How does an antibody grip a patch of protein that mixes long, positively charged arginines with histidines, exposed backbone and small nonpolar surfaces? Burying polar groups costs them their water, so the binder must offer partners in return while matching the shape. That is the problem posed by this DUF4248 domain-containing protein from Bacteroides.

Target: MITTTEEPAFLIRSYGKGELAALYLPHLHPRSALASFNDWIGRFPGLGTALQQAGLAANARRYTPAQVKLIVGALGEP

Starting antibody Fv: VH: QVQLVQSGAEVKKPGASVKVSCKASGYDFDDDYFHWVRQAPGQGLEWMGEIYFEDGTTNYNEKFKSRVTMTRDTSTSTVYMELSSLRSEDTAVYYCARDPGTDNSVLWGQGTTVTVSS VL: DIQMTQSPSSLSASVGDRVTITCRASQGIDSFLAWYQQKPGKAPKLLIYSASSLETGVPSRFSGSGSGTDFTFTISSLQPEDIATYYCQQRISAPLTFGQGTKLEIK

All structures and binding effects here are inferred by computation, and none has been observed experimentally. Numbering runs sequentially along each chain. Antibody residues are marked VH or VL, and unmarked residues belong to the target.

In the starting design, our first running best, VH D31 and VH D32 form salt bridges with R31 and R61, while the light chain lies against L28, H29, S32 and S36.

## Candidate 1

Q: What comes of VH D103T with VL R91V/I92Y/A94H, all in the third CDR loops?

A: The candidate outperforms the start in silico and becomes the running best. VL H94 adds packing against H29. VL V91 and VL Y92 preserve backbone hydrogen bonds to S32 and H29, and VH T103 makes no lasting contact. VH D31 switches its salt bridge from R31 to R62. Removing a positive charge near R31 may also help.

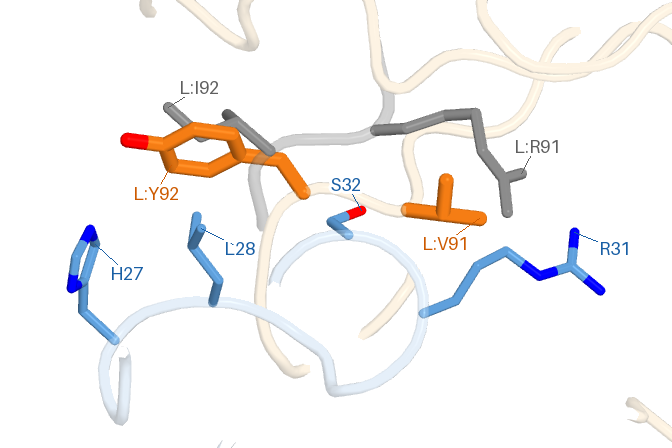
VL I92Y/R91V beside target H27, L28, R31 and S32, with old side chains gray, new ones orange and target residues blue. Each close-up shows one of several predicted models, with close polar atoms joined by dashes; a bond that most other predictions lack is treated as absent in the text.

## Candidate 2

Q: How does VH D31S/P100D with VL L96E fare?

A: It is computed to be unfavorable. No reliable pose emerges, so we can only infer that losing VH D31's salt bridge to R62, VH P100's rigidity or VL L96's packing on H29 matters.

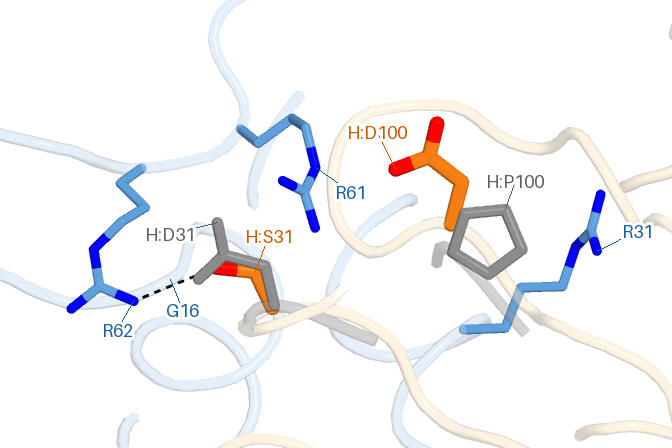
VH D31S/P100D near target G16, R31, R61 and R62.

## Candidate 3

Q: What about VH G101Q with VL Y92H/L96M?

A: This underperforms badly in silico, and its placement is uncertain. Both VL swaps alter side chains that covered L28 and H29, which may spoil the fit.

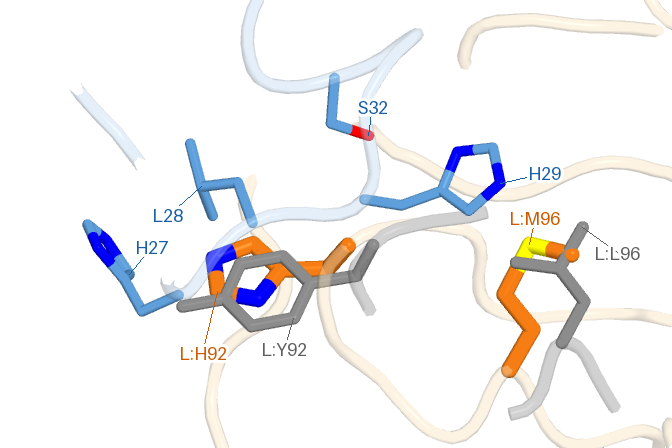
VL Y92H/L96M near target H27, L28, H29 and S32.

## Candidate 4

Q: What happens with VL F32Y/S93A?

A: The pair is computed to be strongly unfavorable, with no dependable pose. VL F32, in CDR-L1, rested on the helix at S32 and A35, while VL S93 only grazed the target. An added hydroxyl may be hard to accommodate there.

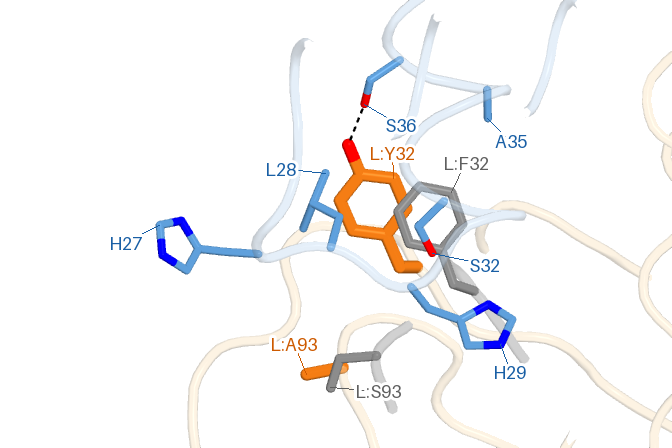
VL F32Y/S93A near target H27, L28, H29, S32, A35 and S36.

## Candidate 5

Q: And VH Y33K/T102V?

A: In silico it falls far below the running best, and cannot be placed confidently. VH Y33 lay against P30, so lysine plausibly removes a good nonpolar contact while bringing positive charge toward the target's arginines.

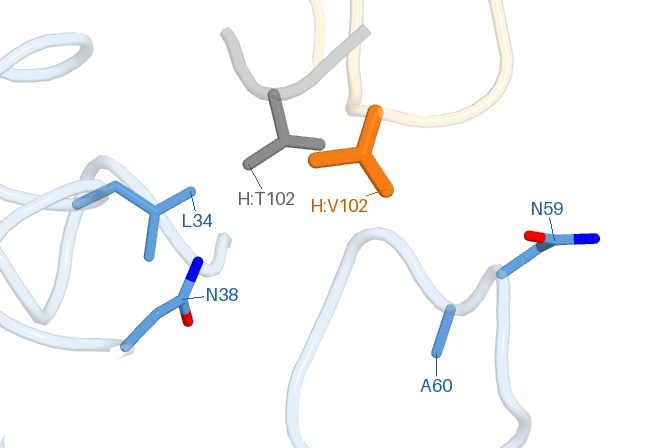
VH T102V, laid onto the earlier design's pose, near target L34, N38, N59 and A60.

## Candidate 6

Q: Where does VH D31E/Y52K land?

A: It underperforms in silico. VH E31 keeps the salt bridge to R62 but stops packing on R61 and R62. In CDR-H2, VH K52 forfeits tyrosine's hydrogen bond and packing with E19, without forming a stable salt bridge instead.

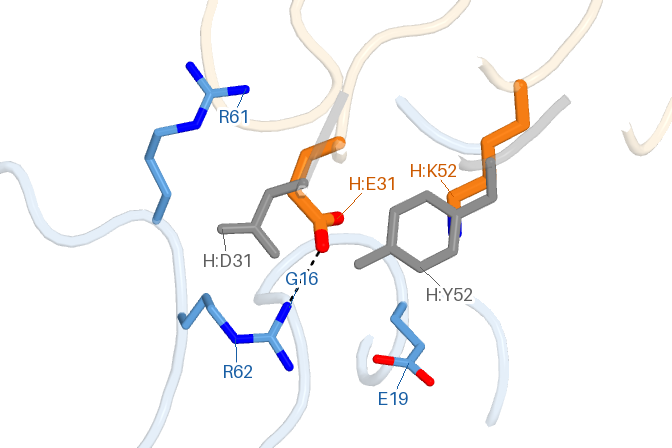
VH D31E/Y52K near target G16, E19, R61 and R62.

## Candidate 7

Q: What does VH Y27F/G101L do?

A: It outperforms the running best by a wide margin in silico and replaces it. Where glycine hardly reached R31, VH L101 packs against G18, P30 and R31, probably filling empty space. VH D31 trades its R62 salt bridge for contacts with G16 and the K17 backbone. VH F27 has no steady contact, though an indirect contribution remains possible.

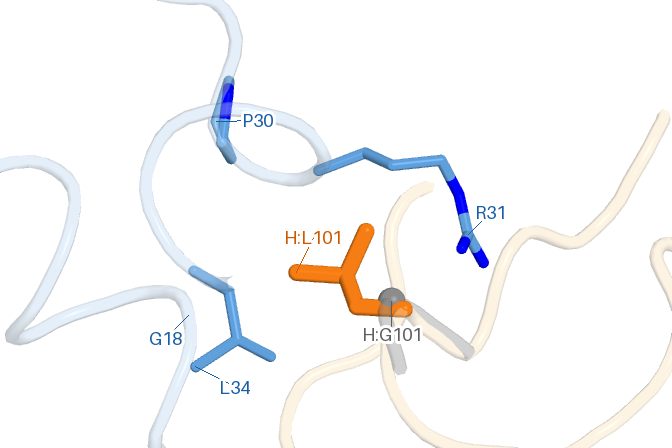
VH G101L near target G18, P30, R31 and L34.

## Candidate 8

Q: What if CDR-L3 takes VL V91N/Y92T/H94T?

A: The computed effect is very unfavorable. VL N91 gains contacts with R31 and S32, but the threonines give up packing on L28 and H29. The backbone hydrogen bonds survive, suggesting that side-chain coverage matters too.

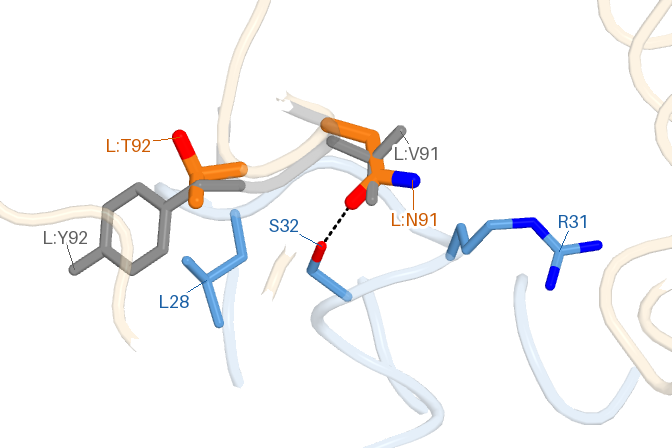
VL Y92T/V91N near target L28, R31 and S32.

## Candidate 9

Q: How about VH D99N with VL F32N?

A: A large drop is computed, and the pose is unresolved. Asparagine can reproduce neither VH D99's salt bridge to R31 nor VL F32's aromatic surface against S32 and A35. Either loss could be responsible.

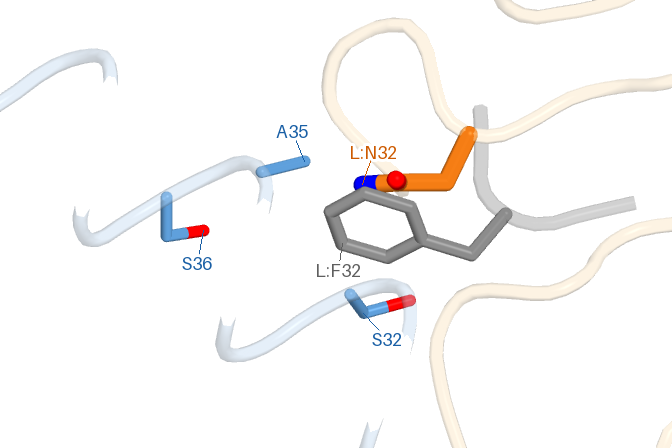
VL F32N near target S32, A35 and S36.

## Candidate 10

Q: What follows from VH Y33W/Y52F/L101D with VL F32Y?

A: The candidate underperforms heavily in silico. The pose shifts: VH W33 still meets P30, VH F52 leaves E19, and VL Y32 hydrogen-bonds to S36. VH D101 pairs with R61 but abandons leucine's packing, which the new polar contacts apparently cannot replace.

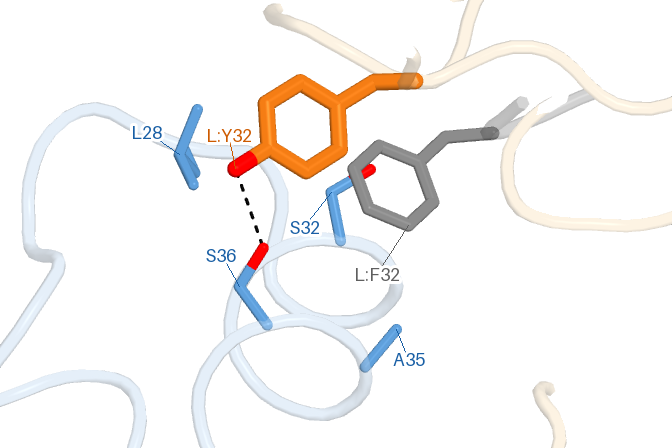
VL F32Y near target L28, S32, A35 and S36.

## Candidate 11

Q: How does VH D31R/L101S with VL V91D compare?

A: It is computed to be far less favorable, leaving no trustworthy pose. VH D31 accepted hydrogen bonds from the backbone of K17, G18 and E19, which arginine's side chain cannot do. Serine at VH 101 probably reopens the space leucine filled.

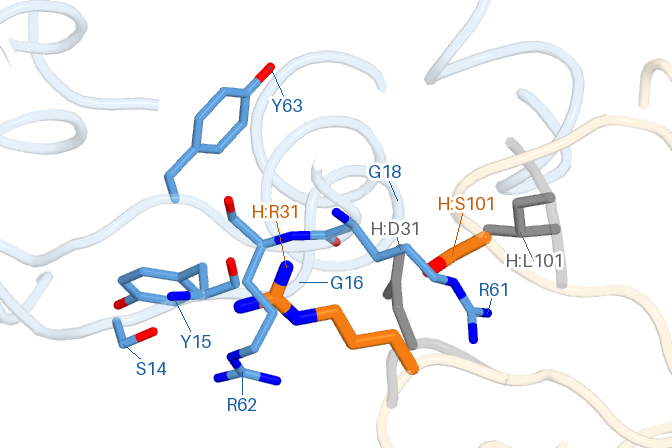
VH D31R/L101S, laid onto the earlier design's pose, near target G16, G18, R61 and R62.

## Candidate 12

Q: What of VH P100D/T102V with VL V91R/H94E?

A: These swaps underperform sharply in silico. VH D100 gains a salt bridge to R61, VH V102 packs there, and VL E94 still touches H29. However, VL R91 presses a positive charge against R31, and that repulsion may outweigh the gains.

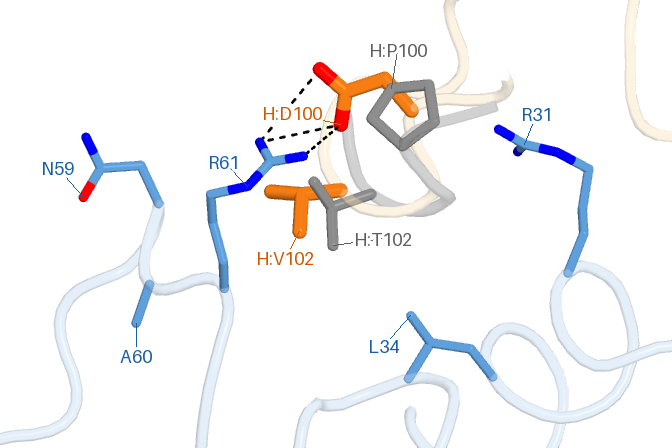
VH T102V/P100D near target R31, L34, N59, A60 and R61.

## Candidate 13

Q: What results from VH D32Q with VL F32K?

A: The computed outcome is markedly unfavorable. Neutral VH Q32 loses the salt bridge to R61, and the backbone hydrogen bonds from VH D31 and VH P100 to that arginine also disappear. VL K32 touches S32 but no longer covers A35.

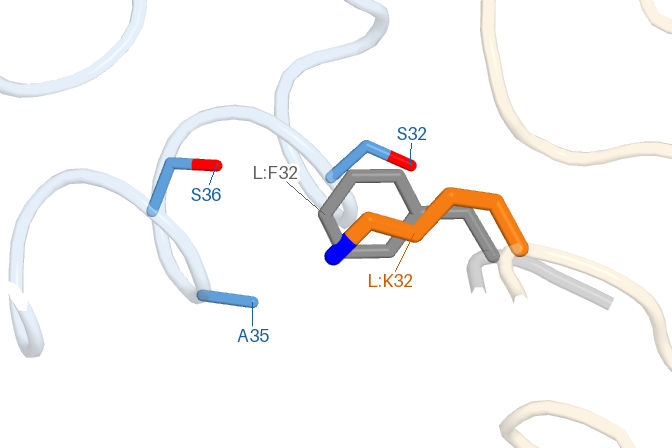
VL F32K near target S32, A35 and S36.

## Candidate 14

Q: And VH D30G/D32Y/L101Y?

A: It underperforms greatly in silico. Salt bridges from VH D30 to R62 and VH D32 to R61 vanish, although VH Y32 hydrogen-bonds to R61. VH Y101 meets G18 and L34 but misses P30 and R31. VH D31 turns from the target backbone toward R62.

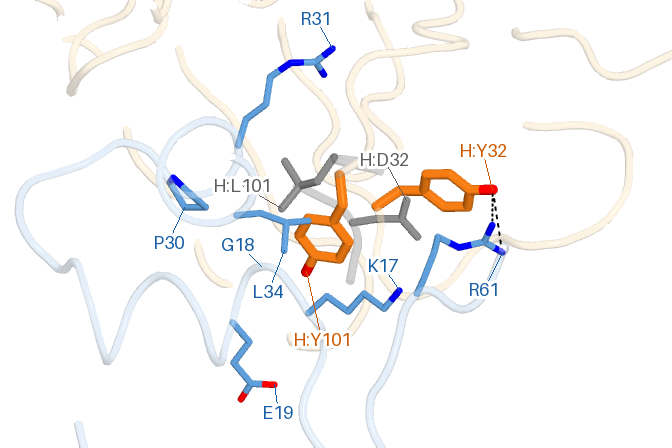
VH L101Y/D32Y near target G18, P30, R31, L34 and R61.

## Candidate 15

Q: What does VH D31Q/Y52K with VL P95V bring?

A: It is computed to be favorable and becomes the running best. VH Q31 packs on G16 and R61 and retains a hydrogen bond to the G18 backbone. Neither VH K52 nor VL V95 holds a target contact, but VL H94 now hydrogen-bonds to the backbone of P26 and L28, perhaps because removing the neighboring proline lets the loop adjust. VH Y52K also appeared in candidate 6, so its own effect is unclear.

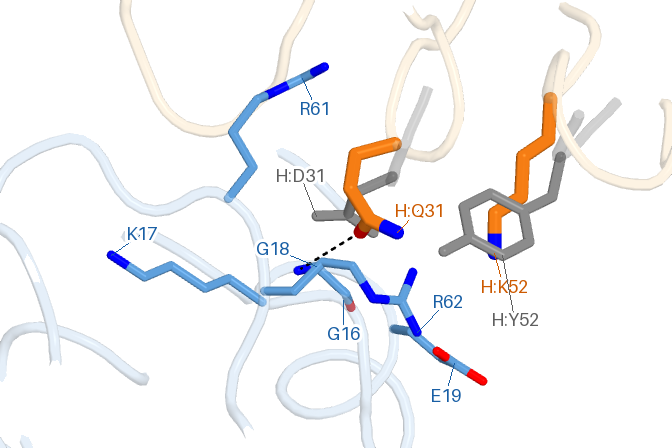
VH D31Q/Y52K near target G16, K17, G18, E19, R61 and R62.

## Candidate 16

Q: How does VL Y92K/H94L perform?

A: It underperforms the running best in silico. VL K92 keeps tyrosine's contacts with L28 and H29. VL L94, however, merely brushes the loop, and its side chain cannot hydrogen-bond to P26 or L28, a likely cost.

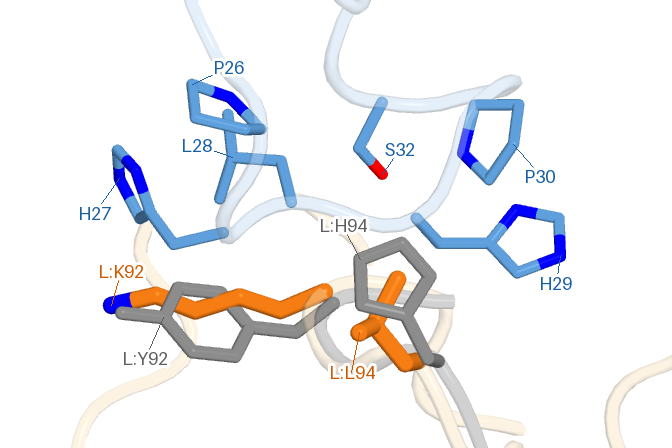
VL H94L/Y92K near target P26, H27, L28, H29, P30 and S32.

## Candidate 17

Q: What happens with VH Q31P/R98K and VL H94L?

A: The combination is computed to be highly unfavorable. VL L94 again loses histidine's hydrogen bonds, and VH P31 loses glutamine's contacts with G16, G18 and R61. VH K98 removes a like-charge approach to R61, apparently too little compensation.

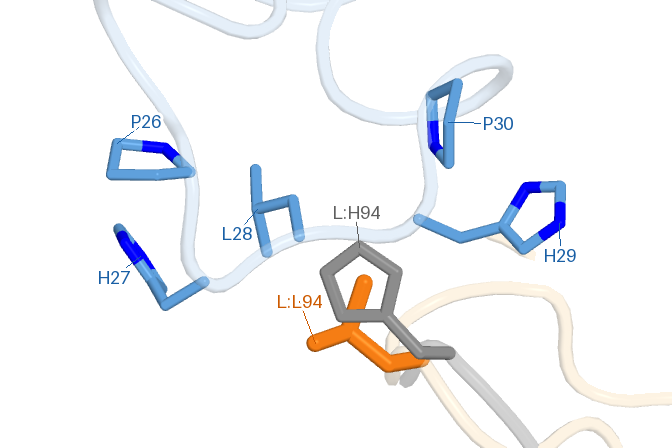
VL H94L near target P26, H27, L28, H29 and P30.

## What the target wants

The overall best is candidate 15, which far outperforms the start in silico and has a confidently predicted interface. It carries VH Y27F/D31Q/Y52K/G101L/D103T and VL R91V/I92Y/A94H/P95V.

Final sequence: VH: QVQLVQSGAEVKKPGASVKVSCKASGFDFDQDYFHWVRQAPGQGLEWMGEIKFEDGTTNYNEKFKSRVTMTRDTSTSTVYMELSSLRSEDTAVYYCARDPLTTNSVLWGQGTTVTVSS VL: DIQMTQSPSSLSASVGDRVTITCRASQGIDSFLAWYQQKPGKAPKLLIYSASSLETGVPSRFSGSGSGTDFTFTISSLQPEDIATYYCQQVYSHVLTFGQGTKLEIK

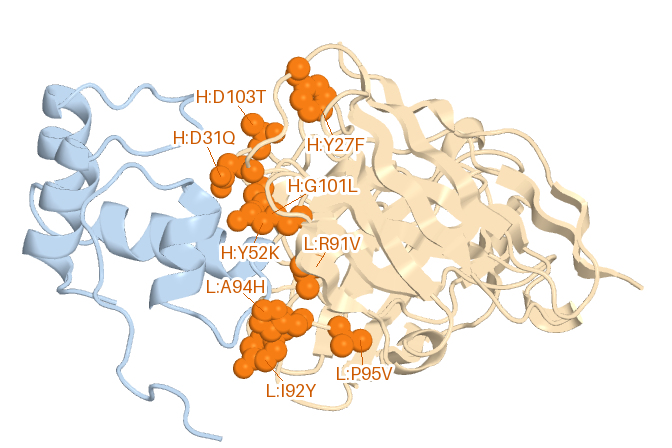
The whole final complex, with the target pale blue, the binder pale orange and side chains that differ from the start as orange spheres.

No swap was tested alone, so each preference is an inference. The predictions favor acidic partners for the target's arginines: VH D30 for R62, VH D32 for R61 and VH D99 for R31. They also favor close nonpolar packing, with VH L101 against P30 and R31, VH Y33 on P30, VL F32 and VL Y92 on L28, and VL V91 and VL L96 on H29. Exposed target backbone appears to suit hydrogen-bonding side chains, namely VH Q31 at G18 and VL H94 at P26 and L28.

The predictions argue against placing new positive charge beside R31, neutralizing those aspartates or replacing VL F32. They also discourage trading the leucine at VH 101 for a polar or aromatic side chain, even one that offers a new salt bridge.